# An antibody Fv against a Thauera head-tail connector protein

The target was a head-tail connector protein from Thauera.

Target sequence: MSPSLTDLKAFLRVTHDDDDALLTRLMGSALREALAWMDDARLPAVPGPAVEVDLPEDVVQGAFLLVQADYDGDPAKREGYRKAACSLLRPYSKVL

Starting Fv, with each chain numbered sequentially: VH: EVKLHQSGAELVNPGASVKISCKAPGYTSKLFAMEWVKQRPGHGLEWIGEITLDSGSTNYNEKFKDKATFTADTSSNTAYMQLSSLTSDDSAVYYCAKTPFDYWGQGTTVTVSS VL: DIELTQSPSSMYASLGERVTITCKASQDVRNFLNWFQQKPGKSPKTLIYHADRLDDGVPSRFSGSGSGQDYSLIISSLEFEDMGIYYCLQGFSRSVTFGGGTKLELK

In silico complex, binder last:
């Protein structure tokens, strides 16, 4: 699955375009965090500034939850979103 | 190593405009945005803004909103920054970087002559 | 804008010394805090992302810590090649901001 800004906005239920650049930046950071969970053998072959990424659907959903944790302004919800992200990312963990 | 390639140094007159290019290597991603950063000699780093390469959505630092204009050419994976109405305060090294700042261009020196 | 205050602005340290550089944000940046090294005439190089994650190829003597508004970059045992200027950056808010930098020189 190649994540898109459109898919992220649908996940977050964002219907406006005012935060497109911000959401792209937050998603970039979330993807780096999610990829840090993955076994080296399962990482994309060429991480680069413009590399198209085909990721497992669970990894993409995990990254979306990481963005949701920080884009939502409610600190009380952040830990719950991050725990949900961890559940999706754990099967891909470097530690088996 | 993969890195961003910026256009060459510019020596320009006050009041002129300059357009800096930043080319990413041969791949396109829907999650790609280009960051632009200014560094004056002997000073720190200052964020100018960002542009998404797929949609052209921009986000400017308010300080630079009347100075810088971003464009992108998705077919060539190239982002552009135009600086207008140049003054000596615009003399700096300008960097591009991939969001979230994990890869940087080599820098473009702009010198505004008196 | 979220202001980042780095301390110290410059320092001298000896080889093998433990070095700590701090970055204080005016607001919570949710660990969207990066650290960069810049050598004279070179582009910045990423060291730490997301407050405490080591970037690929960066020596393990570098580490990051902190949360909320208070973050630190640590060099456990200074090496000669570590001389340069260190910057923090926050990428949480709509406007990205940099710290003022910390110049690290050999004593």
């Amino acid at each position: 699955m190649s994540p898109s800004l459109t898919d992220l906005k649908a996940f977050l239920r964002v219907t406006h375009d005012d935060d497109d650049a911000l959401l792209t930046r937050l998603m970039g950071s979330a993807l780096r965090e999610a990829l840090a969970w993955m076994d080296d053998a399962r990482l994309p072959a060429v991480p680069g500034p413009a590399v198209e990424v085909d990721l497992p659907e669970d990894v993409v959903q995990g990254a979306f939850l990481l963005v949701q944790a920080d884009y939502d302004g409610d600190p009380a919800k952040r830990e719950g979103y991050r725990k949900a992200a961890c559940s999706l990312l754990r099967p891909y963990s470097k530690v088996l | 190593e993969v890195k961003l390639h910026q256009s060459g140094a510019e020596l320009v007159n006050p009041g002129a405009s300059v357009k800096i290019s930043c080319k990413a290597p041969g791949y396109t991603s829907k999650l790609f945005a280009m960051e632009w950063v200014k560094q004056r000699p002997g000073h720190g780093l200052e964020w100018i803004g960002e542009i998404t390469l797929d949609s052209g959505s921009t986000n400017y630092n308010e300080k630079f909103k009347d100075k810088a204009t971003f464009t992108a050419d998705t077919s060539s994976n190239t982002a552009y920054m135009q600086l207008s109405s140049l003054t000596s305060d615009d003399s700096a090294v300008y960097y591009c970087a991939k969001t979230p700042f994990d890869y940087w261009g080599q820098g473009t020196t702009v010198t505004v002559s008196s | 804008d979220i202001e980042l205050t780095q301390s110290p602005s410059s320092m001298y340290a000896s080889l093998g010394e433990r070095v700590t550089i701090t970055c204080k944000a005016s607001q919570d940046v949710r660990n969207f805090l990066n650290w960069f090294q810049q050598k004279p005439g070179k582009s910045p190089k990423t060291l730490i992302y997301h407050a405490d994650r080591l970037d690929d190829g960066v020596p393990s003597r570098f580490s990051g810590s902190g949360s909320g508004q208070d973050y630190s970059l640590i060099i456990s045992s200074l090496e000669f090649e570590d001389m340069g200027i260190y910057y923090c950056l926050q990428g949480f808010s709509r406007s990205v901001t940099f710290g003022g930098g910390t110049k690290l020189e050999l004593k």

Nothing here was measured at the bench: the structures and all effects on binding are computational predictions.

## The CDR3 loops and VH CDR2

The first design, VL Phe92Ala, removed a CDR3 ring that lay against the target's Asp70. The calculation was indifferent, and the starting Fv remained the incumbent. The alanine only grazed target Arg25, and VL Phe32 also lost contact with Asp70, so aromatic packing on that carboxylate was apparently worth little.

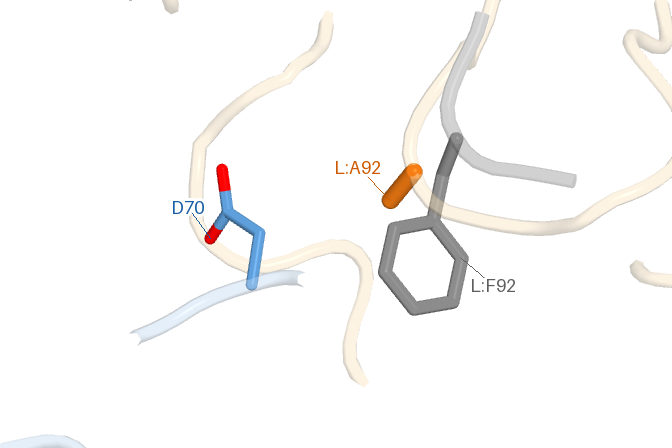
VL Phe92Ala near Asp70, with the old side chain in gray, the new one in orange and target residues in blue. The close-ups each come from a single predicted structure, whose polar contacts are dashed; the discussion ignores those that don't recur across predictions.

Next door, VL Gly91Arg replaced a glycine whose backbone hydrogen-bonded to target Arg25. It was strongly disfavored by the calculation, and the Fv could no longer be placed with confidence. That left no contacts to interpret, but a long cationic side chain beside a target arginine would plausibly cause both crowding and repulsion.

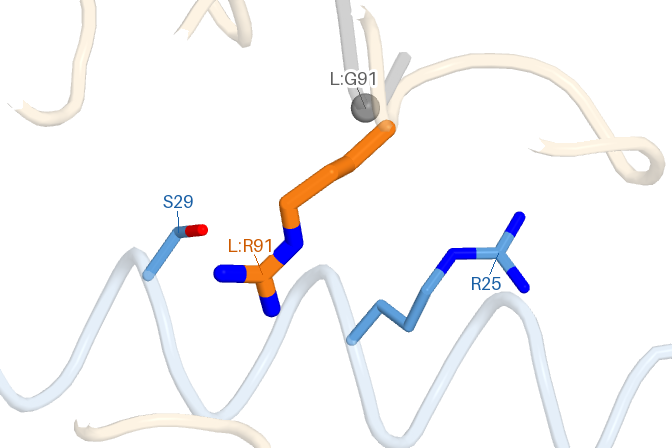
VL Gly91Arg with target Arg25 and Ser29.

VH Asn59Asp put a charge on a CDR2 residue that just brushed target Ala21 and Arg25. It came out level with the incumbent. The aspartate formed no salt bridge with Arg25, while the pose shifted and VH Phe32 took over packing on target Met27 from VH Leu31. The acid was probably too peripheral to help.

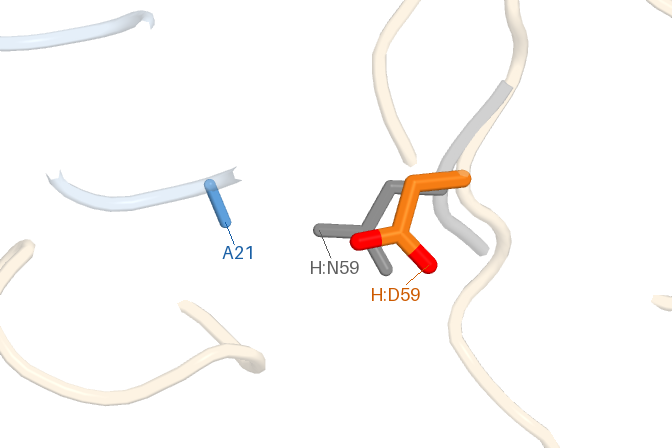
VH Asn59Asp near target Ala21, with the old binder superposed on the new pose.

In VH CDR3, Pro100Val changed a residue resting on Gly28 and Arg32 of a target helix. The calculation had no preference. Valine kept both contacts and added Ser29, suggesting that another compact side chain could cover this patch equally well.

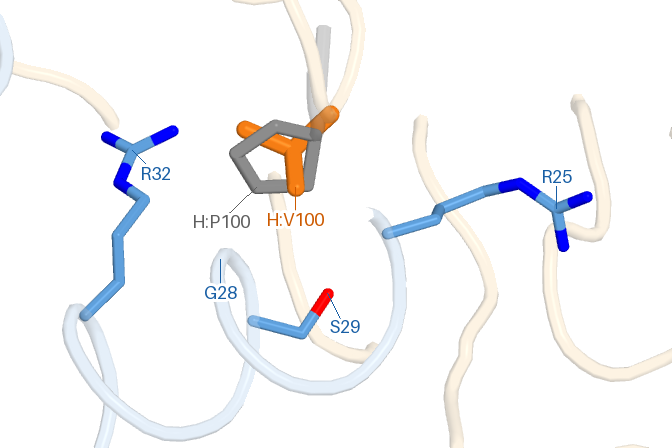
VH Pro100Val with target Arg25, Gly28, Ser29 and Arg32.

## VL CDR1 and the region around target Asp70

VL Arg30 lay against target Arg78, bringing two positive charges together. The design VL Arg30Gln was neither favored nor disfavored. Glutamine kept the packing and replaced the repulsion with a hydrogen bond, an attractive exchange on paper, and the contacts did not explain why it brought no gain.

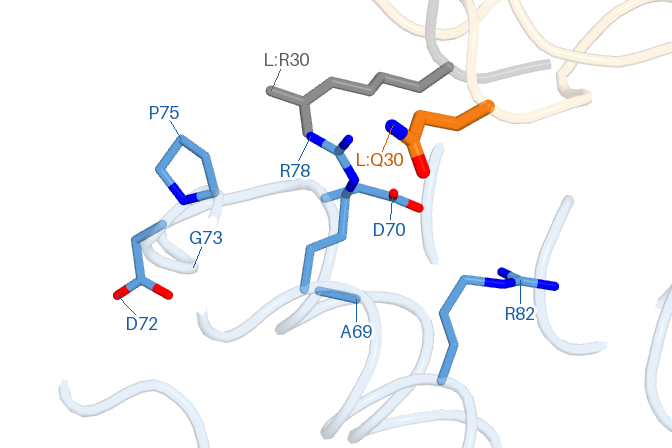
VL Arg30Gln with target Asp70, Asp72, Arg78 and Arg82.

VL Phe32Ile exchanged a ring that packed on target Leu26, Ser29 and Asp70 for a smaller, branched side chain. The calculation favored it, and it became the incumbent. Isoleucine touched only Leu26, but its neighbors found new partners. VL Arg30 escaped the repulsion from Arg78 and hydrogen-bonded to the target backbone at Asp70 and Tyr71, while VL His50 gained a hydrogen bond to Asp70. The ring had probably been keeping polar groups from this part of the target.

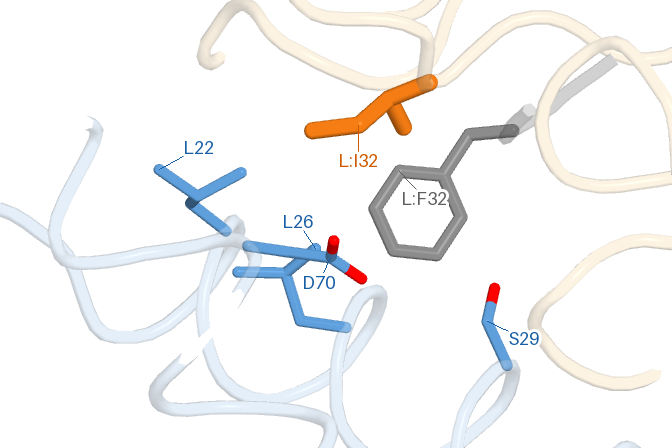
VL Phe32Ile with target Leu22, Leu26, Ser29 and Asp70.

## The target helix from Arg25 to Arg32

VH Pro100Glu introduced an acid where proline, in the new incumbent, rested on target Gly28. The result was a tie, and proline stayed. Glutamate packed on Gly28, Ser29 and Arg32 and hydrogen-bonded to the Ser29 backbone. However, the pose moved, breaking the salt bridge from VH Asp102 to Arg32 and the new backbone bonds of VL Arg30. Gains and losses may simply have cancelled.

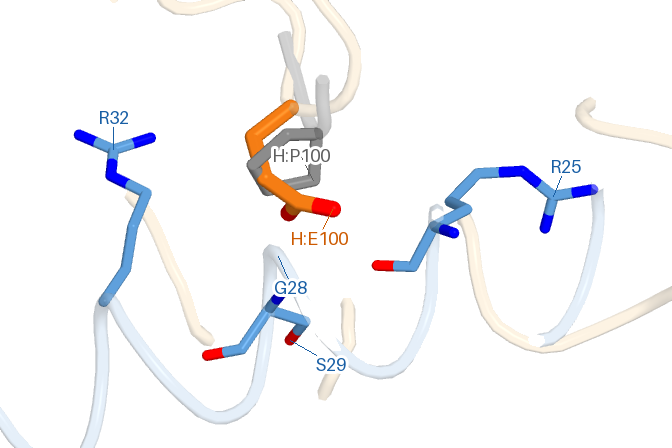
VH Pro100Glu with target Arg25, Gly28, Ser29 and Arg32.

VL Ser93Gly stripped the side chain from a CDR3 residue that bonded to target Arg25 through its backbone. This substitution was favored by the calculation and was carried forward alongside VL Ile32. The backbone bond survived, although the one from VL Arg94 was lost. VL Ile32 now reached target Asp70, VH Asn59 packed on Ala21, and VH Tyr103 on Gly48. Glycine's conformational freedom may have let the loop, and with it the Fv, sit more comfortably.

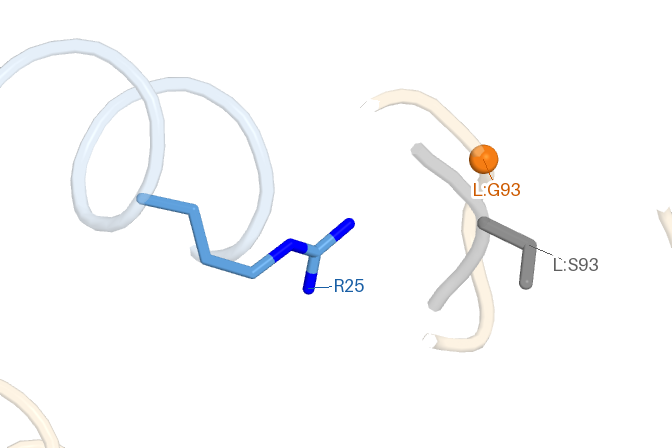
VL Ser93Gly with target Arg25.

VH Glu35 made only marginal contact with target Arg25, and VH Glu35Leu made it hydrophobic. The calculation disfavored the design. Leucine had no consistent contact with the target, and VH packing on the target's Gly48–Pro49 loop was reduced. The glutamate may have helped balance the arginine's charge even without a direct salt bridge.

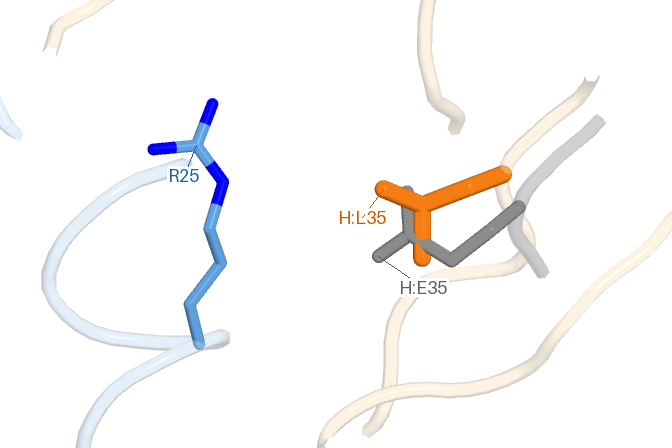
VH Glu35Leu with target Arg25.

VL Val96Phe enlarged a CDR3 side chain that packed directly on the same arginine. It was heavily disfavored. The ring still touched Arg25, but VH Thr99 no longer did, and the backbone bond from VL Gly91 disappeared. Although VL Arg94 regained its bond, the extra bulk seemed to have pushed the arginine out of a closely fitted site.

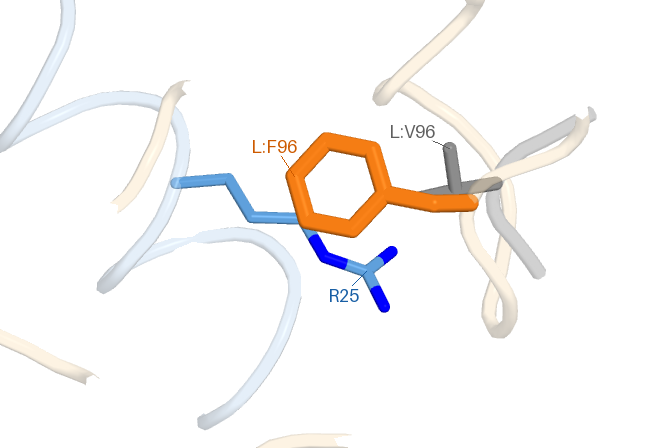
VL Val96Phe with target Arg25.

VH Pro100His placed an imidazole where proline now covered target Gly28 and Ser29. The calculation preferred the incumbent. Histidine touched Gly28 and Arg32, while VL Arg30 lost its bond to the Asp70 backbone and VL Tyr49 came away from target Glu33. Since valine and glutamate had been tolerated in earlier backgrounds, the likely difficulty was fitting a rigid aromatic ring against the helix.

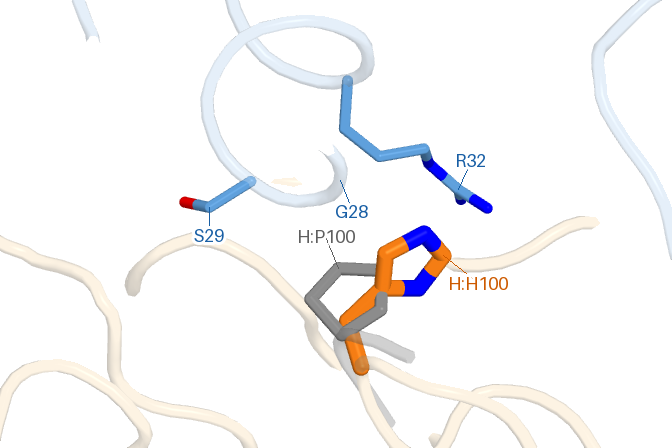
VH Pro100His with target Gly28, Ser29 and Arg32.

VH Asp102Gln neutralized a CDR3 residue that formed a salt bridge with target Arg32. This design was disfavored by the calculation. Glutamine still packed on the arginine but could not pair with its charge, which suggested that the ionic interaction was what counted here.

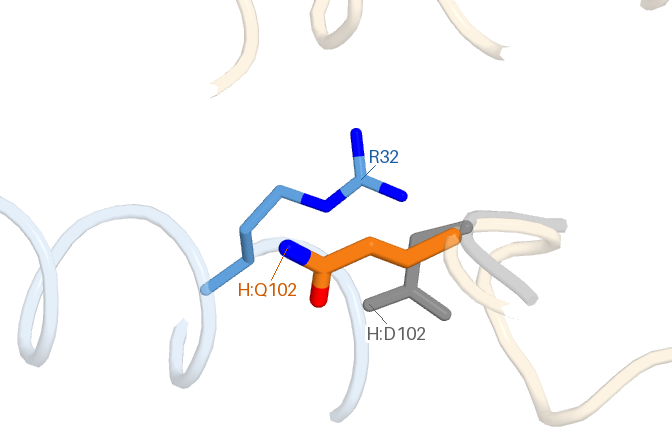
VH Asp102Gln with target Arg32.

## VL CDR1, CDR2 and the adjoining framework

VL Arg53, in CDR2, packed on target Glu33 and formed a salt bridge with it, while also sitting close to target Arg82. VL Arg53Asn made no appreciable difference to the calculation and was not kept. Asparagine had no persistent target contact, so the lost attraction may have been offset by relief from the neighboring positive charge.

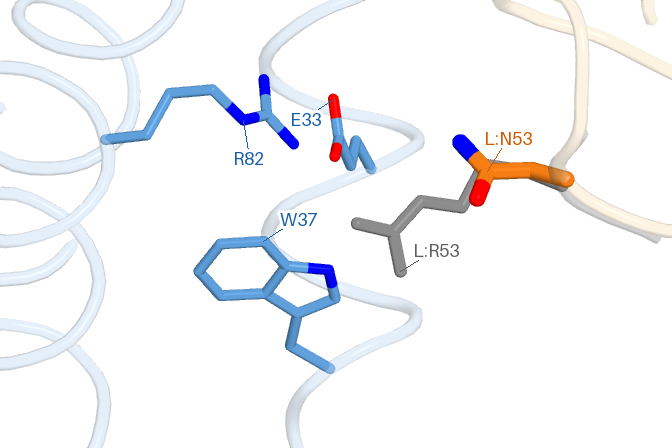
VL Arg53Asn with target Glu33, Trp37 and Arg82.

VL Ile32Gln made a polar residue of the isoleucine that lay against target Leu26 and Asp70. Favored by the calculation, it took over as the incumbent. Glutamine kept the Leu26 contact and hydrogen-bonded to Asp70. It appeared to suit a mixed surface, offering methylenes to the leucine and an amide to the carboxylate, which neither phenylalanine nor isoleucine could do.

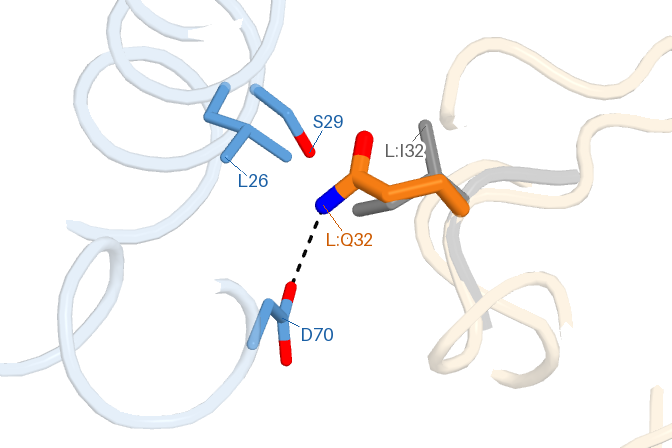
VL Ile32Gln with target Leu26, Ser29 and Asp70.

VL Asp56Lys reversed the charge of another salt-bridge partner of target Arg32. The calculation rated it about equal to the incumbent, which was retained. Lysine hardly reached the arginine, and VL Arg53 recovered its packing on Glu33. With VH Asp102 and VL Asp55 still available, this acid was probably redundant.

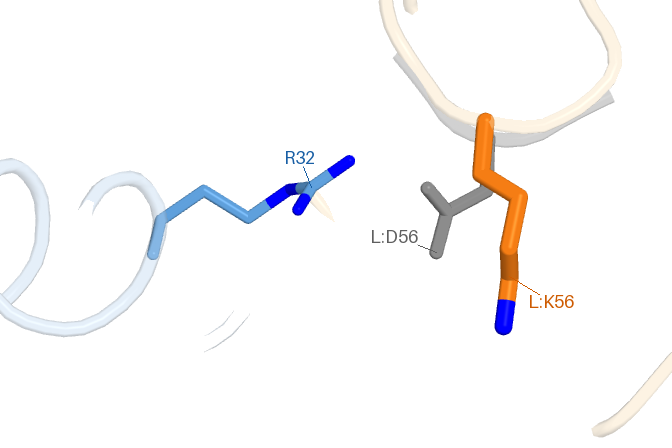
VL Asp56Lys with target Arg32.

VL Tyr49Val shortened a framework residue that lay across target Arg32 and Glu33. The calculation disfavored it by a wide margin. Valine made only glancing contact with Arg32, and packing was also lost between VH Glu50 and target Arg25 and between VL Arg30 and target Asp70. The tyrosine's broad face had probably both supported the two long side chains and helped set the angle of the Fv.

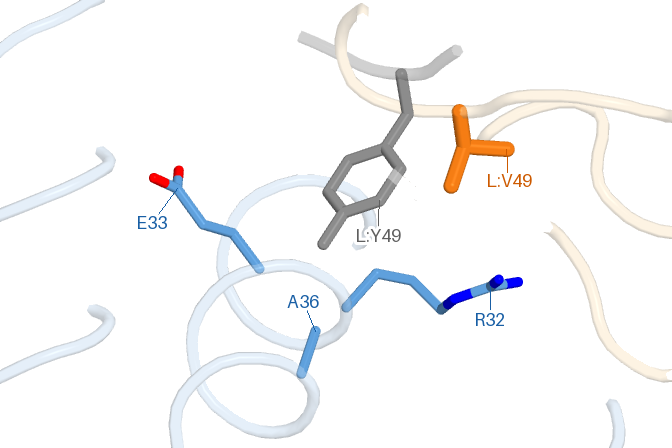
VL Tyr49Val with target Arg32, Glu33 and Ala36.

## The whole interface

The best design differed from the start by VL Phe32Gln + Ser93Gly. It was strongly favored over the starting Fv by the calculation, and its interface was predicted with confidence.

Final Fv: VH: EVKLHQSGAELVNPGASVKISCKAPGYTSKLFAMEWVKQRPGHGLEWIGEITLDSGSTNYNEKFKDKATFTADTSSNTAYMQLSSLTSDDSAVYYCAKTPFDYWGQGTTVTVSS VL: DIELTQSPSSMYASLGERVTITCKASQDVRNQLNWFQQKPGKSPKTLIYHADRLDDGVPSRFSGSGSGQDYSLIISSLEFEDMGIYYCLQGFGRSVTFGGGTKLELK

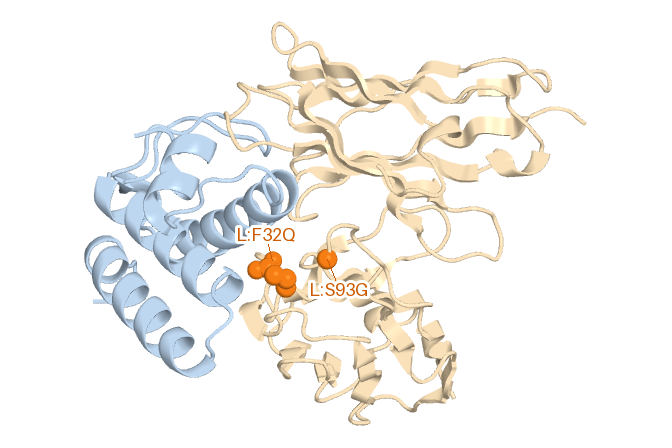
The final complex, with the target in pale blue, the Fv in pale orange and the side chains that differ from the start as orange spheres.

The predictions favored a binder built around two target arginines. Arg25 called for a snug, acidic site, with a salt bridge from VH Glu50, VH Glu35 nearby, and compact packing from VH Thr99 and VL Val96. Backbone bonds from glycines at VL 91 and 93 completed that site. Arg32 called for the aromatic face of VL Tyr49 and a carboxylate at VH 102, whereas the acid at VL 56 was dispensable.

At target Leu26 and Asp70, the preferred partner was a slim hydrogen-bond donor, VL Gln32, with VL Arg30 and VL His50 adding polar contacts. VH Leu31 on target Met27, and VH Val2, Lys98 and Tyr103 on target Pro49, supplied further packing, though these positions were never varied.

The calculations argued against bulk at VL 91 or 96, an aromatic ring at VL 32 or VH 100, removing the charge at VH 35 or 102, and shrinking VL Tyr49.